Point mutations in a nanobody modelled against an Apple domain-containing protein

The starting design is a 122-residue nanobody (VHH) that sits with all three CDR loops against its target, an Apple domain-containing protein from Gammaproteobacteria. All structures, and the effect of each sequence change, are computed rather than measured.

Target: MFKLNSLIALFAFSIFAVEADTLNFEMKEDISLSGKIATVKTSSKYKSVAGCAALCESKNSCAAFVLNTKAGSCSILKTVTKESTKKGSTSGIKS

Starting design: QVQLVESGGGLVQAGGSLRLSCAASGSITSLSNMGWYRQAPGKQRELVAVITSLGYGIYADSVEGRSTISSDNAKNTVYLQLSSLKPEDTAVYYCNAEDDDDDDDDDADLYWGQGTQVTVSS

Computed backbone of the complex, before any changes:
Amino acid sequence: MFKLNSLIALFAFSIFAVEADTLNFEMKEDISLSGKIATVKTSSKYKSVAGCAALCESKNSCAAFVLNTKAGSCSILKTVTKESTKKGSTSGIKS
Amino acid sequence: QVQLVESGGGLVQAGGSLRLSCAASGSITSLSNMGWYRQAPGKQRELVAVITSLGYGIYADSVEGRSTISSDNAKNTVYLQLSSLKPEDTAVYYCNAEDDDDDDDDDADLYWGQGTQVTVSS
């Protein structure tokens, strides 16, 4: 009876920490964005949703980001002109 | 320290093709991507293409379908094939490389070549 309570506490902590990184974005799973690309980063710091989102937040000119996990890239966009379905990409449009 | 040397620019007629090369030398083992930007007179520099360390090309909308980025890792060289060239493609083309060594110094993680001129006549 008591073994279930311990697992719930561990999962709750993990979920809370992850969501803080994308608060300022409309998040879109399996979507890529077209628009004017300012830069593409591929270093390990930016190959995660949290890292790519943080990079976009750090730049006033960033309107959106695209994390492409197949390419291993974080694209920072100045404008968004089109959305398209792309498996393995996670996008965030700045709110 | 990384040095990037571009070549292959020149004068070409509209509808023609060019192949740009960028050779990297120096402390290149930590580079995570290489790519191409261009700047036309009176305009801001814009991304053309990037090749990732996994071999994927990412292209600006303006050149997608008319350009191919590729690499020869044995020669530490990245190529940009431009085809169906238009007068609006006239610019100085700059090679760029990103260092994967990501510490305090974000702007120093970027290396730039001196540029190669591409001129497309009508």

Numbering is sequential along each chain, without an antibody scheme, and every mutation is in the binder. In CDR1, Ser32 and Asn33 hydrogen-bond to target Thr42. In CDR2, Val50 and Ile58 rest on target Val40, a strand residue, while Thr52 and Tyr56 meet the target loop carrying Lys70 and Ala71. In the aspartate-rich CDR3, Glu98 forms a salt bridge with target Lys41 and hydrogen-bonds to target Thr42. Each variant is built on, and compared with, the best design so far, called the incumbent.

The first variant has serine in place of Asp100, a CDR3 residue that lies against target Ser43 and hydrogen-bonds to the backbone of target Ser44. Predicted binding strength seems level with the incumbent, which is retained. Serine only grazes Ser43, suggesting that the lost hydrogen bond contributes little.

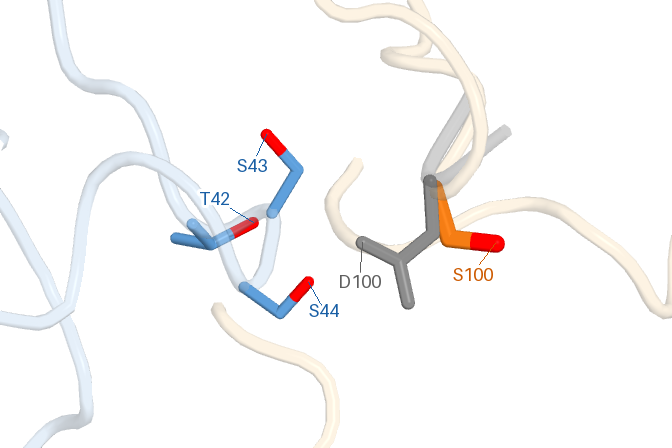
Serine (orange) in place of Asp100 (gray), with target Thr42, Ser43 and Ser44 in blue. Throughout, dashed lines are the polar contacts of just the one model drawn; the text follows the consensus of the predictions, so the two can differ.

Further along CDR3, serine is tried in place of Asp102, which brushes target Lys45. Following this mutation, the modelled complex shows essentially unchanged binding, and the incumbent stays. Serine lightly touches target Lys41, Ser43 and Tyr46, while hydrogen bonds from binder Glu98 to target Thr42 and binder Asp100 to target Ser44 are lost, apparently at little cost.

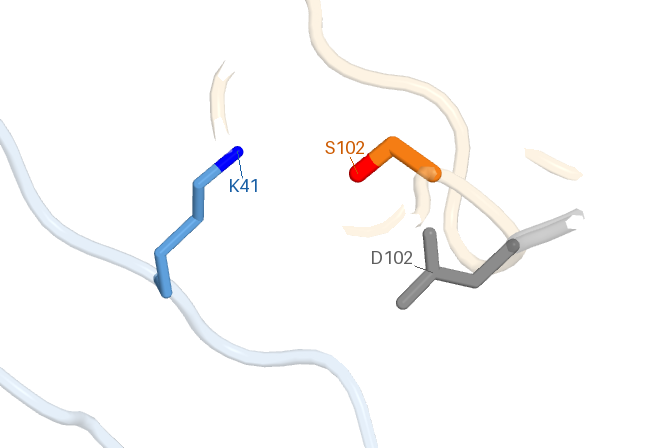
Serine in place of Asp102 near target Lys41, with the old binder laid onto the new pose.

Late in CDR3, lysine goes in place of Leu110, which has marginal contact with target Lys41. The computed outcome is strongly positive for binding, and this variant becomes the incumbent. The contacts do not explain the gain: lysine only skims target Thr39, and binder Glu98 loses its hydrogen bonds to target Thr42. A positive charge may favor a useful conformation of this very acidic loop.

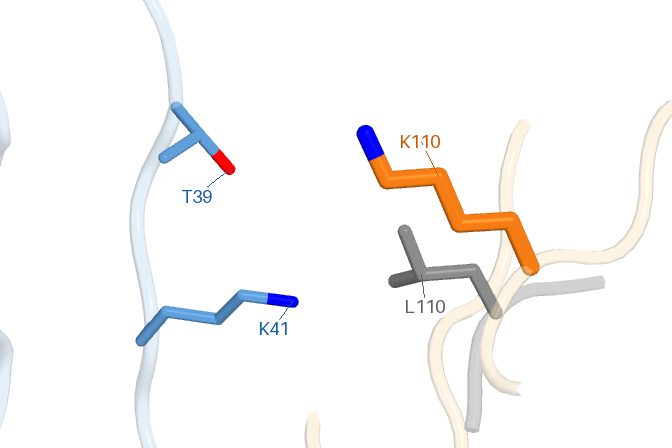
Lysine in place of Leu110, with target Thr39 and Lys41.

The next variant adds leucine in place of Asn33, a CDR1 residue that rests on and hydrogen-bonds to target Thr42. Predicted binding strength is higher than for the incumbent, so Leu33 is carried forward with Lys110. Leucine covers both target Val40 and Thr42, whose methyl groups plausibly suit a nonpolar partner. Binder Ser32 and Thr52 give up some contact with Thr42, but the framework engages, with Leu47 against target Ile37 and Asp61 bonded backbone to backbone with target Gly35.

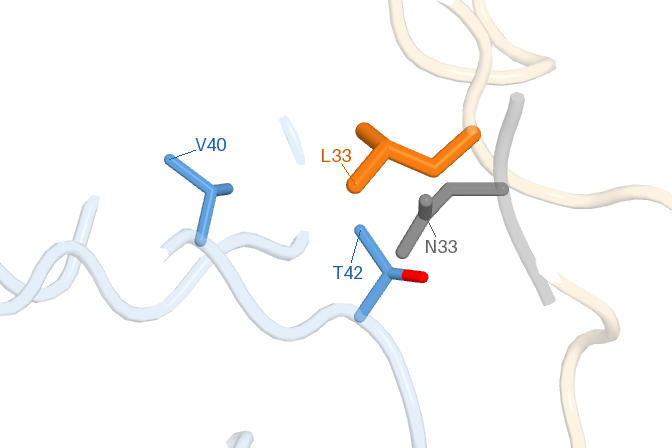
Leucine in place of Asn33, with target Val40 and Thr42.

In CDR2, isoleucine is put in place of Thr52, which sits against target Ala71. After this change, the complex shows about the same predicted binding, and threonine is kept. Isoleucine reaches target Thr42 as well as Ala71, while binder Tyr56 trades packing against target Lys70 for a hydrogen bond to target Asn68. These changes may cancel.

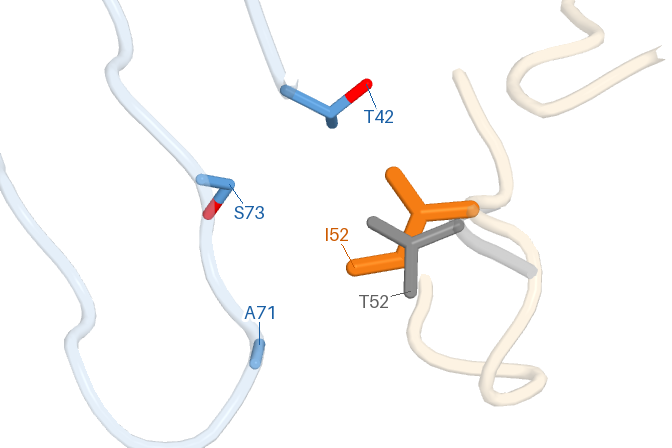
Isoleucine in place of Thr52, with target Thr42, Ala71 and Ser73.

Another CDR2 variant has tyrosine in place of Leu54, which grazes target Lys70 and Ala71. Against the incumbent, the computed outcome is strongly negative for binding. Tyrosine keeps only faint contact with Ala71, and binder Tyr56 gains hydrogen bonds to target Asn68 and Lys86. The bulky ring may alter how the loop sits.

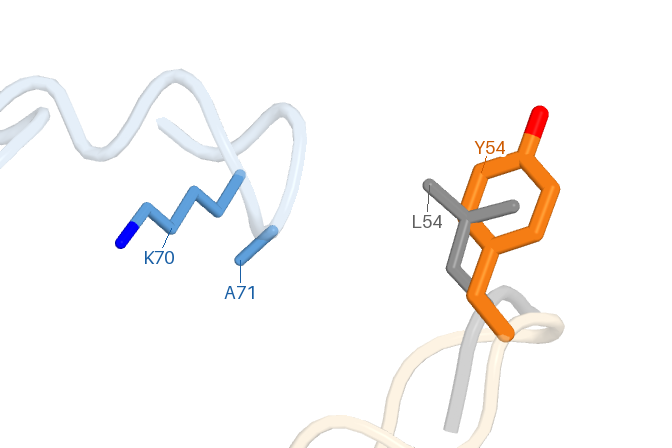
Tyrosine in place of Leu54, with target Lys70 and Ala71.

In CDR1, aspartate goes in place of Ser32, a hydrogen-bond partner of target Thr42. Predicted binding strength is far lower than for the incumbent. Aspartate hardly reaches Thr42, and binder Glu64 loses its hydrogen bond to target Ser34, although binder Asp102 gains bonds to target Ser43 and Lys45. A carboxylate, costly to strip of water, probably substitutes poorly for the small neutral hydroxyl.

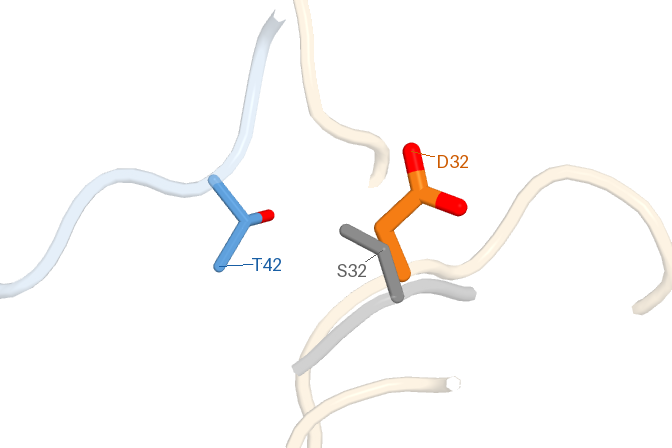
Aspartate in place of Ser32, with target Thr42.

Glycine is then tried in place of Ser53, a CDR2 residue without persistent target contact. Following the mutation, modelled binding is about unchanged, and serine stays. Glycine also remains clear of the target, consistent with a side chain that matters little here.

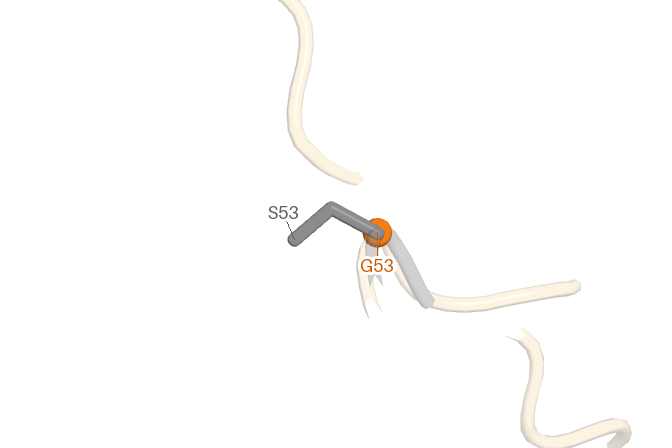
Glycine in place of Ser53, with no target residue near enough to draw.

Early in CDR3, proline goes in place of Glu98, the salt-bridge partner of target Lys41. The computed effect on binding is strongly negative, and the binder can no longer be placed with confidence. Proline removes the charge and constrains the backbone, and either could be responsible.

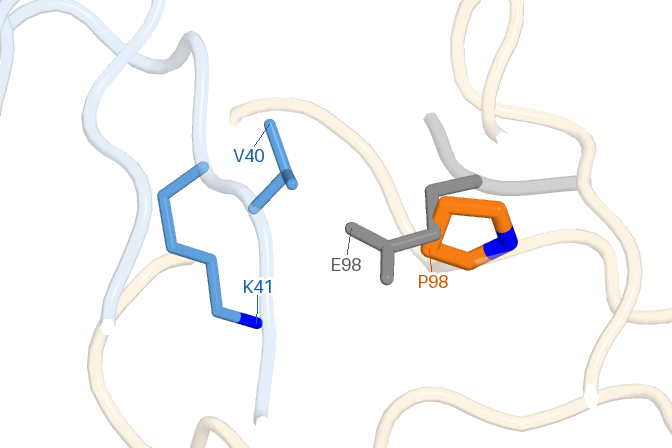
Proline in place of Glu98, with target Val40 and Lys41.

The next variant has valine in place of Ile58, a CDR2 residue resting on target Val40. Binding is predicted to be weaker than for the incumbent. Valine makes only glancing contact with target Ile37, Val40, Ser73 and Ser75, although binder Thr52 regains target Thr42. One carbon shorter, valine probably underfills the space over these strands.

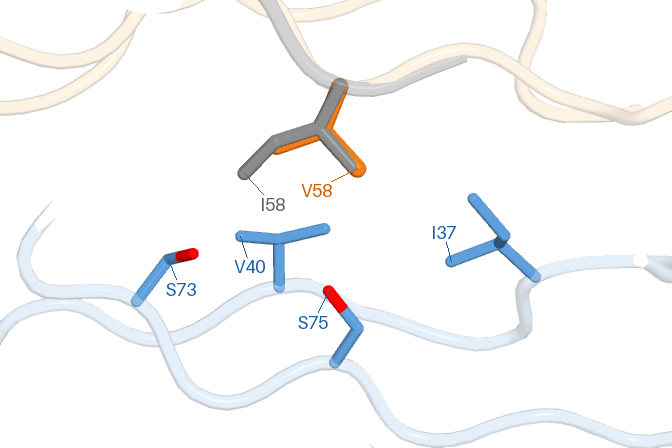
Valine in place of Ile58, with target Ile37, Val40, Ser73 and Ser75.

Phenylalanine is tried in place of Leu54, the CDR2 residue that brushes target Lys70 and Ala71. With this mutation, the modelled complex shows greatly impaired binding. The ring presses on Ala71, while binder Tyr56 loses its packing against Lys70 and bonds to target Asn68 and Lys86. The similar result with tyrosine points to aromatic bulk, rather than the hydroxyl, as the likely difficulty.

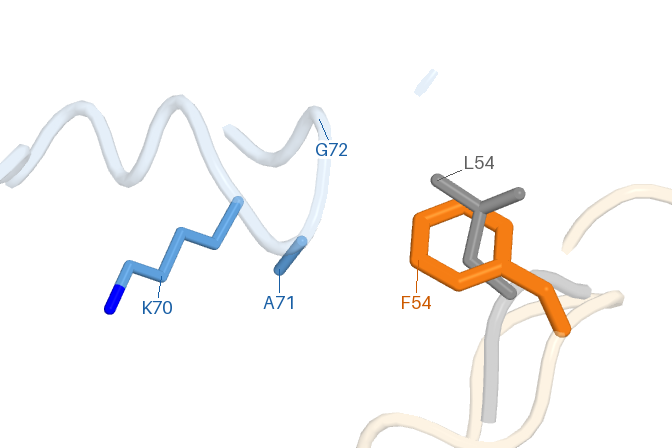
Phenylalanine in place of Leu54, with target Lys70, Ala71 and Gly72.

In CDR3, tryptophan goes in place of Asp102, which now skims target Ser43 and Tyr46. Relative to the incumbent, the computed outcome is strongly negative for binding. Tryptophan lies against target Lys41. Since serine is tolerated here in the starting design, crowding near the salt bridge seems a likelier cause than loss of charge.

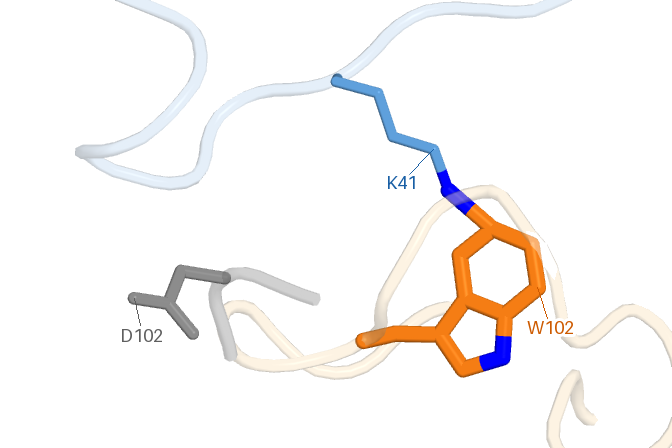
Tryptophan in place of Asp102 near target Lys41, with the old binder laid onto the new pose.

Another CDR3 variant has asparagine in place of Asp109, which makes no lasting target contact. Expected binding strength is level with the incumbent, which is retained. Asparagine likewise stays off the target, and new hydrogen bonds from binder Asp102 to target Ser44 bring no evident benefit.

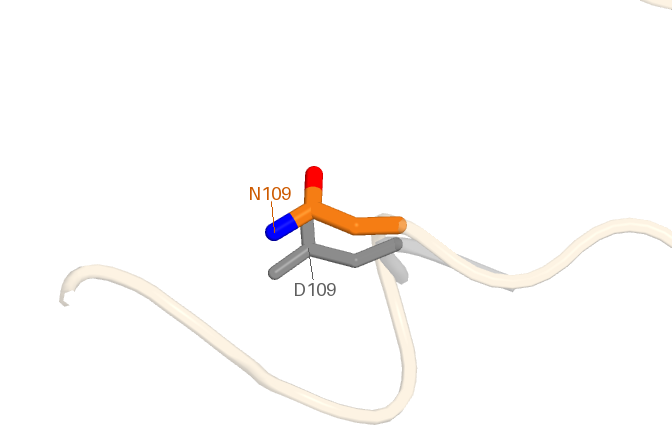
Asparagine in place of Asp109, with no target residue near enough to draw.

Back in CDR2, proline is put in place of Leu54, at the fringe of target Lys70 and Ala71. Following this mutation, predicted binding is essentially unchanged, and leucine stays. Proline keeps the same light contacts, suggesting that the position accepts aliphatic side chains more readily than aromatic ones.

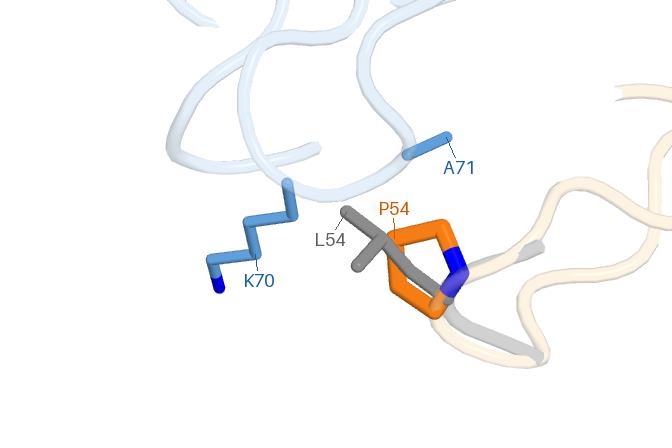
Proline in place of Leu54, with target Lys70 and Ala71.

Nearby, leucine goes in place of Tyr56, which lies against target Lys70 and Ala71. The computed outcome is strongly negative for binding, and no reliable arrangement of the complex emerges. The broad, flat ring probably covers this target loop in a way that branched leucine cannot.

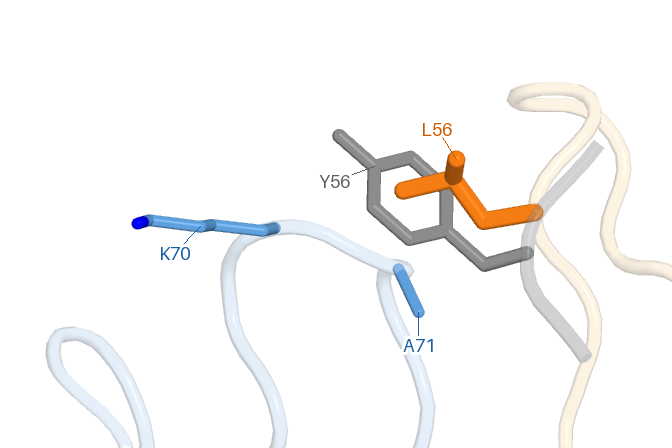
Leucine in place of Tyr56, with target Lys70 and Ala71.

In CDR3, histidine is tried in place of Asp106, which grazes target Lys41. Predicted binding strength seems level with the incumbent, and aspartate is kept. Histidine makes no consistent target contact, so this position appears peripheral.

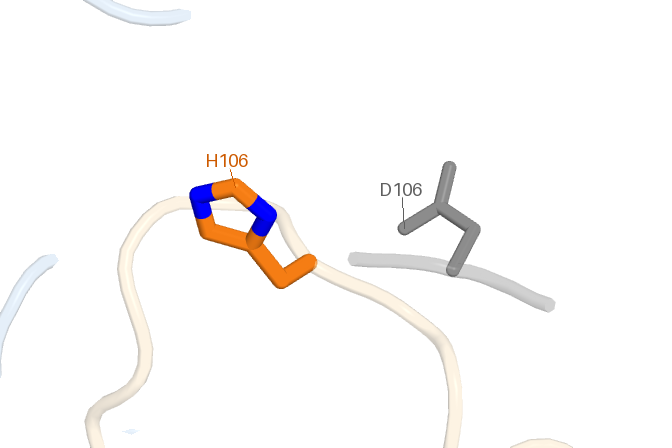
Histidine in place of Asp106, with the old binder laid onto the new pose and no target residue near enough to draw.

In CDR2, tryptophan goes in place of Ile58, which rests on target Val40. Following this mutation, the modelled complex shows greatly impaired binding, and the binder's placement becomes uncertain. The indole is probably too large for a space that valine underfills.

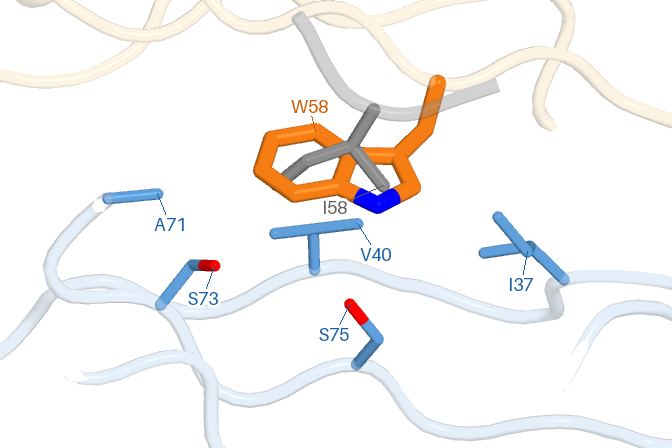
Tryptophan in place of Ile58, with target Ile37, Val40, Ala71, Ser73 and Ser75.

The best design overall has leucine in place of Asn33 and lysine in place of Leu110. It is predicted to bind far better than the starting design, through a confidently modelled interface.

Final design: QVQLVESGGGLVQAGGSLRLSCAASGSITSLSLMGWYRQAPGKQRELVAVITSLGYGIYADSVEGRSTISSDNAKNTVYLQLSSLKPEDTAVYYCNAEDDDDDDDDDADKYWGQGTQVTVSS

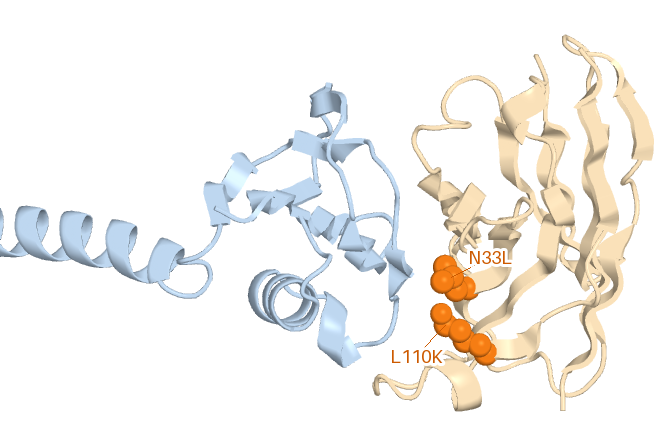
The final complex, with the target pale blue, the binder pale orange, and binder Leu33 and Lys110 as orange spheres.

Against this target, the predictions favor a closely fitted aliphatic cluster of binder Leu33, Val50 and Ile58 over target Val40. Around it they favor a small hydroxyl at binder position 32 for target Thr42, tyrosine at binder position 56 for target Lys70 and Ala71, and glutamate at binder position 98 for target Lys41. Framework Leu47 meets target Ile37, and framework Asp61 and Glu64 make polar contacts around target Ser34 and Gly35, though no variant tests these residues or Val50. Lysine is strongly favored over leucine at binder position 110, despite lying near the like charge of target Lys41.

On the binder, the predictions disfavor aspartate at 32, aromatic rings at 54, leucine at 56, the smaller valine or larger tryptophan at 58, proline at 98 and tryptophan at 102. They are largely indifferent to the single polar replacements tried among the CDR3 aspartates.